# Mutations at the interface of a minibinder and a Rhodococcus barstar domain protein

The target is a barstar (barnase inhibitor) domain-containing protein from Rhodococcus.

Target sequence: MTGFFGNPRGEQVLTATWVAREGVRLVSSDLPDAWVNALGRVGRDLNVRQYGGVVEQVDWVAEYDPDSGCVLLLSDVTVLGRGPGGLGMSGYGAQVDDDEESVVVCIADLVQDQVARAHVAWPWGDTGGFMTPRLVDAVAVWSDKSRHTMIGSL

Starting binder sequence: MIISEEKAKKFFEKYGIKVVEFNSEEEYVILEKNGEKVEVDKSDEAAFYKFLYEVKYNYAQKNGDKSIEDILDELDYELFELLN

This is the structural model for those sequences.
Amino acid sequence: MTGFFGNPRGEQVLTATWVAREGVRLVSSDLPDAWVNALGRVGRDLNVRQYGGVVEQVDWVAEYDPDSGCVLLLSDVTVLGRGPGGLGMSGYGAQVDDDEESVVVCIADLVQDQVARAHVAWPWGDTGGFMTPRLVDAVAVWSDKSRHTMIGSL
Amino acid sequence: MIISEEKAKKFFEKYGIKVVEFNSEEEYVILEKNGEKVEVDKSDEAAFYKFLYEVKYNYAQKNGDKSIEDILDELDYELFELLN
């Protein structure tokens, strides 16, 4: 029906906090393990390759949309010296029951956008430019031109 | 999007990029460099920010002896001013 920011509903199905050098701390989740695992993998990578700022904390809320079957990931990104940016909205990227590698690519793409909206470039590749999350042979990777690194292993 | 056509032209011309069309209502801009055109969707702020970072990085690569990290630090202020 309606959802975010006081409009009618999306069901809140996950709350988590990422803290620099500590990683993802799950507060609550009704989502499948694939989502929790995916957020953890993306959160491990968030500790490195930031440029133009230092992200200290990311607060996530996930909402389930029963009409589409998709999960919407909202974030509040806190950057050192700039404070929290307020709750930002990212679009739908994956179905709630998608496989883990597909969910990882979706979350990596959404979080990259969330961090970019806070004016921090992440992850910045060795060849210059943003690394691109994608599936290569059914594995979620960060692509830097021809070089692929499994998401969660940066 | 808060970016004016005048600010956008000023920013892109510094990097050798021509603003062919700037559409505030539909929130896009058409850019041209070396005979190649690209449309950039300004309504997608994340995509737009990422594009701007790469433009600055490429310029810095051409014009500096400095490390990539130092170049990014120096140019972040200019990007911040453009977006605000």

All structures and outcomes described here are computed rather than measured, and real binding may differ.

## Binder helix 2 and the target's Phe130 loop

The first design carries Y53W/E54Y/Y57T in binder helix 2. Originally, Tyr53 rests against target Ala121 and Phe130, Glu54 hydrogen-bonds to the target's Phe130 backbone, and Tyr57 contacts target Trp124 and Gly128. In predicted binding, the advantage goes to the starting design. The variant has no reliably modelled position on the target. Lost hydrogen bonding, lost packing or crowding could each contribute.

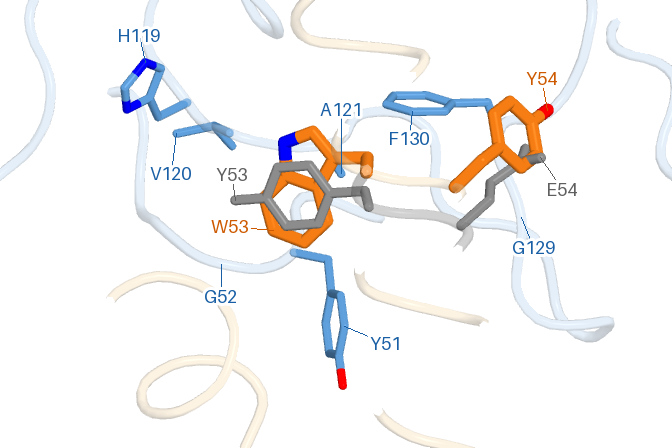
Y53W and E54Y near target Ala121 and Phe130, with old side chains gray, new ones orange and target residues blue. Throughout, dashed lines are the polar contacts of just the one model drawn; the text follows the consensus of the predictions, so the two can differ.

E45Y/Y49L/E54D/L83Y also alters the starting binder. Besides Glu54, it replaces Glu45, which grazes target Arg117; Tyr49, which contacts target Ala116 and His119; and Leu83, which has no steady partner. Predicted binding is weaker than that of the starting design. No dependable complex emerges, possibly because the shorter aspartate cannot reach the target backbone.

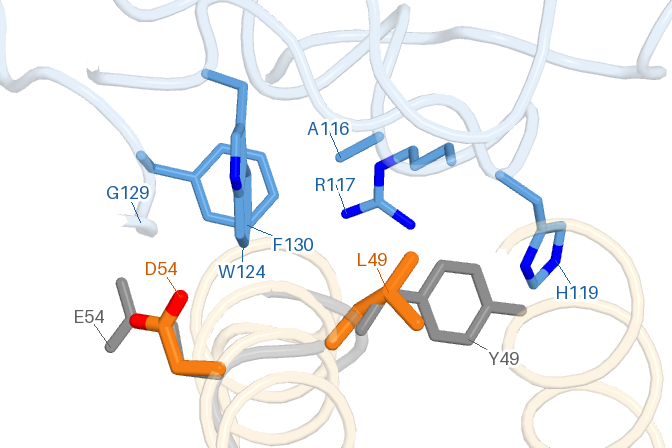
Y49L and E54D beside target Ala116, His119 and Phe130.

Y53F removes only the hydroxyl from the binder ring lying against target Ala121 and Phe130. This mutation should make binding tighter, and the design becomes the current lead. Phe53 keeps those contacts and adds target Tyr51 and Trp124. This largely nonpolar patch probably suits a ring with no polar group to bury.

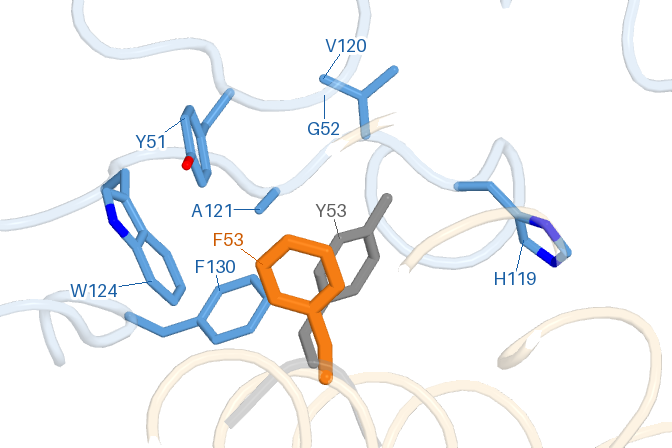
Y53F among target Tyr51, Ala121, Trp124 and Phe130.

The next design adds Y49E/K50R/E54Q/I68S. In the current lead, Lys50 forms a salt bridge with target Asp113 and a hydrogen bond with target Gln112, Ile68 touches target Tyr51, and Tyr49 and Glu54 retain their earlier partners. In brief, the prediction is much worse. The variant cannot be placed reliably, perhaps because polar replacements at 49 and 68 remove packing surface while arginine disturbs the network at 50.

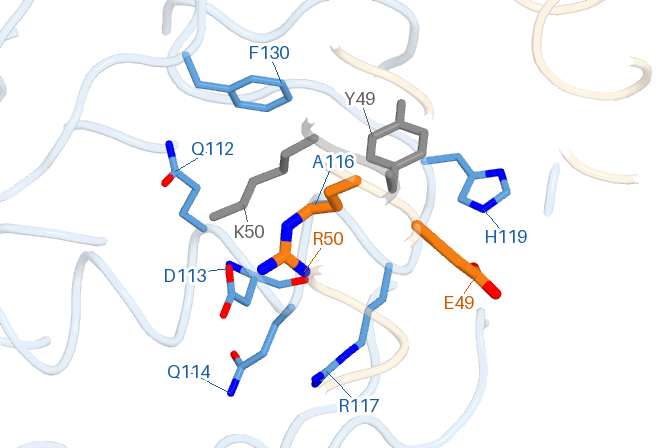
K50R and Y49E, overlaid on the earlier design's pose, near target Gln112, Asp113 and His119.

Y49R/K50M/F53A changes the binder side chains facing target His119, Asp113 and Ala121, respectively. Predicted binding favors the current lead by a wide margin, and the variant's placement is uncertain. Methionine cannot form a salt bridge and alanine leaves the ring's space empty, so either loss may matter.

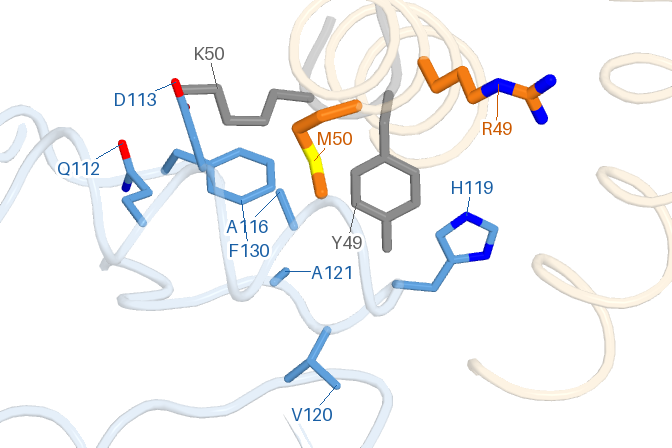
K50M and Y49R, overlaid on the earlier design's pose, near target Asp113, His119 and Phe130.

## The binder helices around target His119

In S4T/Y49L/A60V/L72F, the outgoing Tyr49 contacts target Ala116 and His119, and Leu72, in binder helix 3, touches target Gly52. Binder Ser4 and Ala60 have no steady target contact. Predicted binding is far stronger, and this design becomes the current lead, retaining Y53F.

Leu49 now lies against target Arg117 and His119, while Phe72 reaches target Tyr51, Ala121 and Trp124. Binder Phe53 trades target Trp124 for His119 and Val120, and binder Leu79 also meets His119. The two helices plausibly cover the nonpolar surface better together, although this comparison isolates no single mutation.

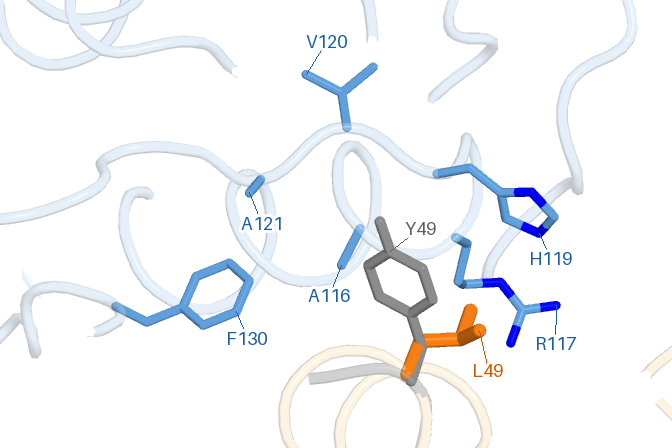
Y49L beside target Ala116, Arg117 and His119.

K42I replaces a binder loop lysine that makes no lasting contact with the target. It should make binding about the same, and is not kept. Ile42 also lacks a partner, which probably explains the tie. A hydrogen bond appears between binder Asp76 and target His119 without evident benefit.

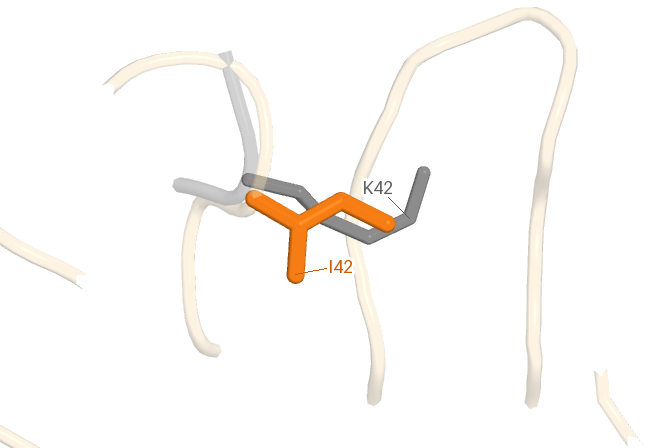
K42I, with no target residue close enough to be drawn.

L83T alters a leucine in binder helix 3 that only brushes target His119. In a word, the prediction is neutral, and the current lead stays. Thr83 has no steady contact, while binder Glu45 gains packing against target Arg117. Position 83 seems to contribute little directly.

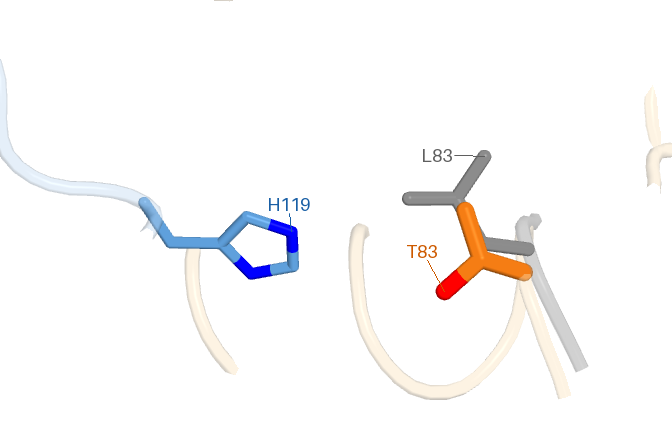
L83T near target His119.

A46L/L49F/F53M/L83Y replaces binder Ala46, beside target Asp113 and Arg117, together with Leu49, Phe53 and Leu83, which all border target His119. Between variant and current lead, the predicted advantage lies heavily with the lead. Leu46 adds target Ala116, but Phe49 loses target Arg117 and Met53 keeps only target Ala121 and Phe130. The salt bridge from binder Glu45 to Arg117 also disappears. These losses apparently outweigh new hydrogen bonds elsewhere.

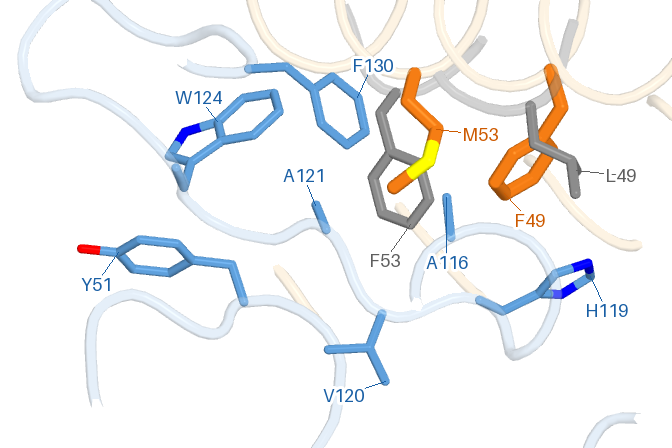
F53M and L49F among target His119, Val120, Ala121 and Phe130.

L49Q/K50N/Y57H/D76E alters the binder's Leu49 and Tyr57, which lean on target His119 and Trp124, and its Lys50 and Asp76, which form salt bridges with target Asp113 and Arg82. Binding is predicted to be far weaker than that of the current lead. No trustworthy arrangement is obtained, but losing both the lysine's charge and nonpolar surface is a plausible cause.

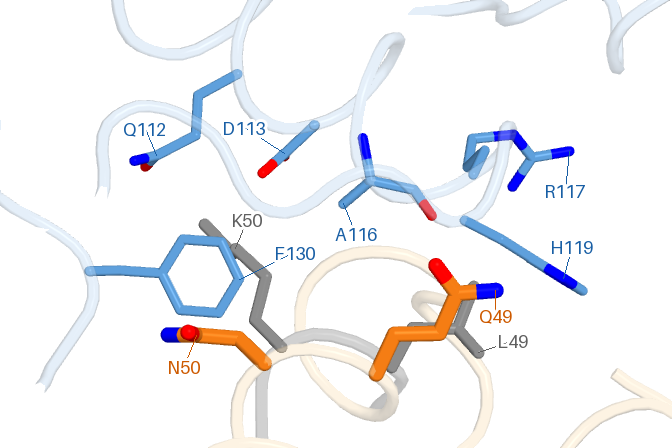
K50N and L49Q, overlaid on the earlier design's pose, near target Asp113, Arg117 and His119.

## Target Arg117 and the patch at Tyr51 and Trp124

E45A removes the binder carboxylate that pairs with target Arg117. This mutation should make binding much weaker than the current lead's. Ala45 scarcely reaches the arginine, and binder Leu49 and Phe53 both lose target His119, although binder Phe72 picks it up. The salt bridge probably supplies attraction and also helps position helix 2.

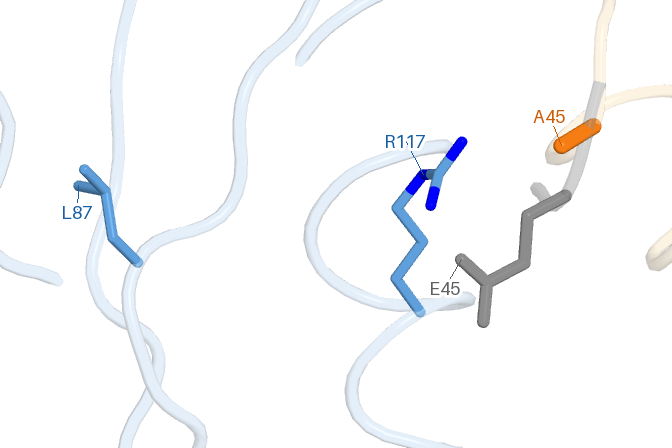
E45A near target Leu87 and Arg117.

L49V/F53K/I68S changes the binder's nonpolar face. Leu49 contacts target Arg117 and His119, Phe53 covers target His119 to Ala121 and Phe130, and Ile68 meets target Tyr51 and Trp124. The computed verdict against the current lead is far worse. The complex is not modelled with confidence; burying a charge while shrinking other nonpolar side chains is likely to be costly.

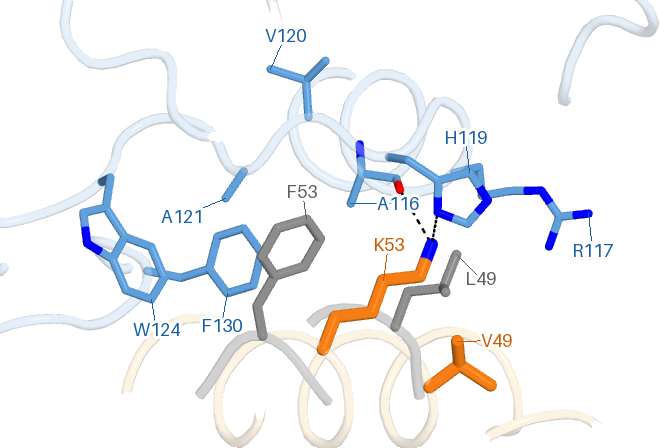
F53K and L49V beside target His119, Val120, Ala121 and Phe130.

F72L restores the original leucine where binder Phe72 touches target Tyr51, Ala121 and Trp124. On predicted binding, the current lead has the advantage. Leu72 keeps the aromatic partners but misses Ala121, suggesting that the ring fills this space better. This reversal supports a role for L72F in the earlier gain.

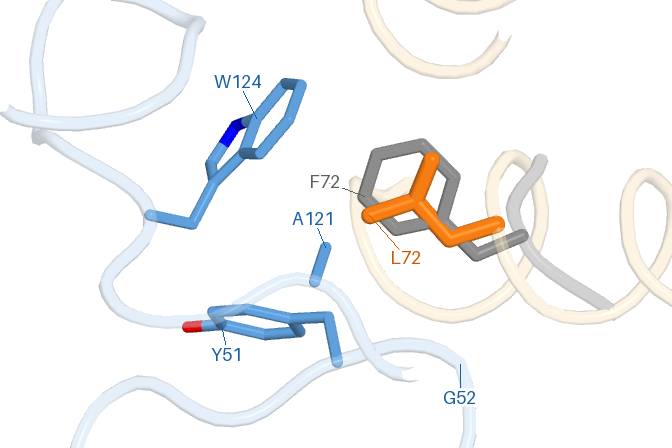
F72L among target Tyr51, Gly52, Ala121 and Trp124.

## The binder periphery and the target helix bearing Asp113

G16D/V29I/L83T involves binder Gly16, in a loop, and Val29, in a strand, neither in steady contact with the target, plus Leu83 at the fringe of target His119. Modelled binding is stronger than that of the current lead, so all three mutations are carried forward. None of the new residues steadily touches the target, leaving the gain unexplained by contacts. Because L83T alone is neutral, the other mutations or the combination presumably matter.

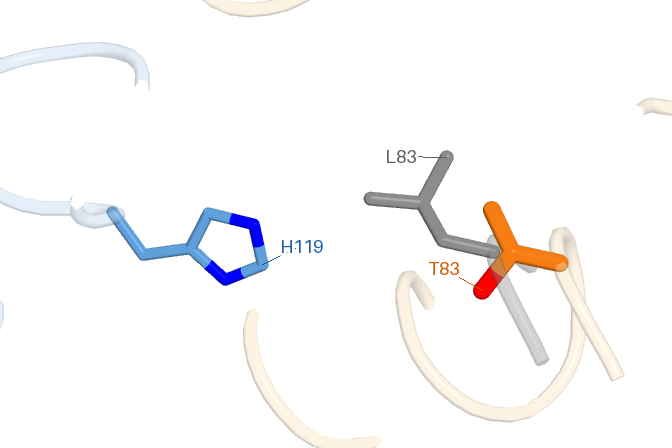
L83T shown with target His119.

E45D/L49W/F72V changes the binder's salt bridge to target Arg117, its leucine beside target His119, and its ring against target Tyr51, Gly52, Ala121 and Trp124. Adding these mutations to the current lead should weaken binding. Trp49 makes broad contact, reaching target Ala121 and Phe130, but Asp45 hardly meets Arg117 and Val72 retains only Gly52. Binder Asp44 also approaches the like-charged target Asp113. The larger ring apparently cannot offset these changes.

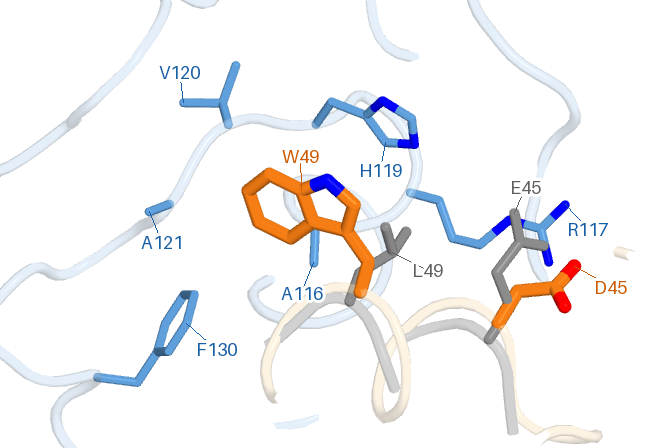
L49W and E45D near target Arg117, His119 and Phe130.

K50D reverses the charge of the binder lysine that bonds with target Gln112 and Asp113 and lies along target Ala116 and Phe130. Put briefly, the expected result is much worse, and the current lead stands. No reliable binding position is found. Aspartate probably repels Asp113 and is too short to replace the lysine's packing.

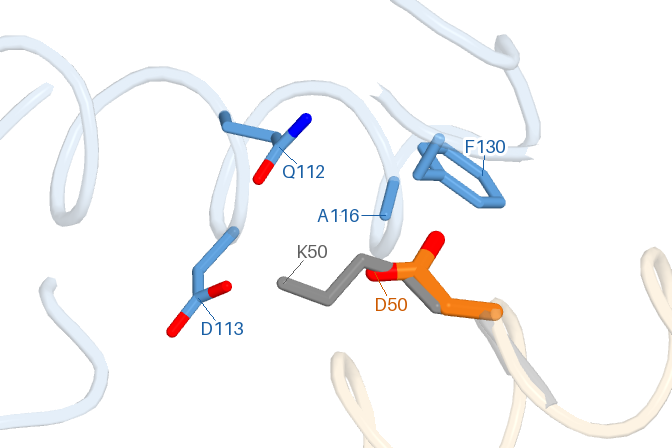
K50D, overlaid on the earlier design's pose, near target Gln112, Asp113, Ala116 and Phe130.

## The whole interface

The best design carries S4T/G16D/V29I/Y49L/Y53F/A60V/L72F/L83T. Its interface is modelled with confidence, and its predicted binding is far stronger than that of the starting design.

Final binder sequence: MIITEEKAKKFFEKYDIKVVEFNSEEEYIILEKNGEKVEVDKSDEAAFLKFLFEVKYNYVQKNGDKSIEDIFDELDYELFELTN

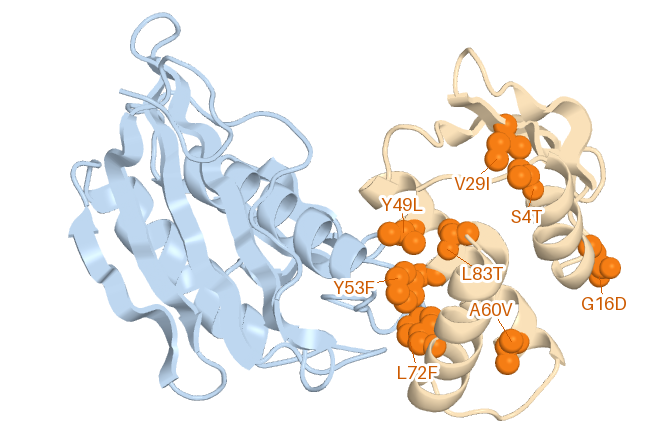
The final complex, with the target pale blue, the binder pale orange and side chains that differ from the start as orange spheres.

The predictions favor phenylalanines at binder positions 53 and 72, flanking target Ala121, in preference to tyrosine and leucine, respectively. Beside them, they favor long, complementary charged side chains: Glu45 for target Arg117 and Lys50 for target Asp113. Single mutations support each of these choices.

Evidence for the surrounding positions comes only from combined mutations. It favors keeping Leu49 against target Arg117 and His119, Glu54 bonded to the target's Phe130 backbone, and Tyr57 and Ile68 against target Trp124. Designs predicted to bind less well remove or reverse the paired charges, shorten the glutamates, or put small or charged side chains into the nonpolar center. Extra bulk at position 49 is not predicted to rescue a design that gives up these interactions.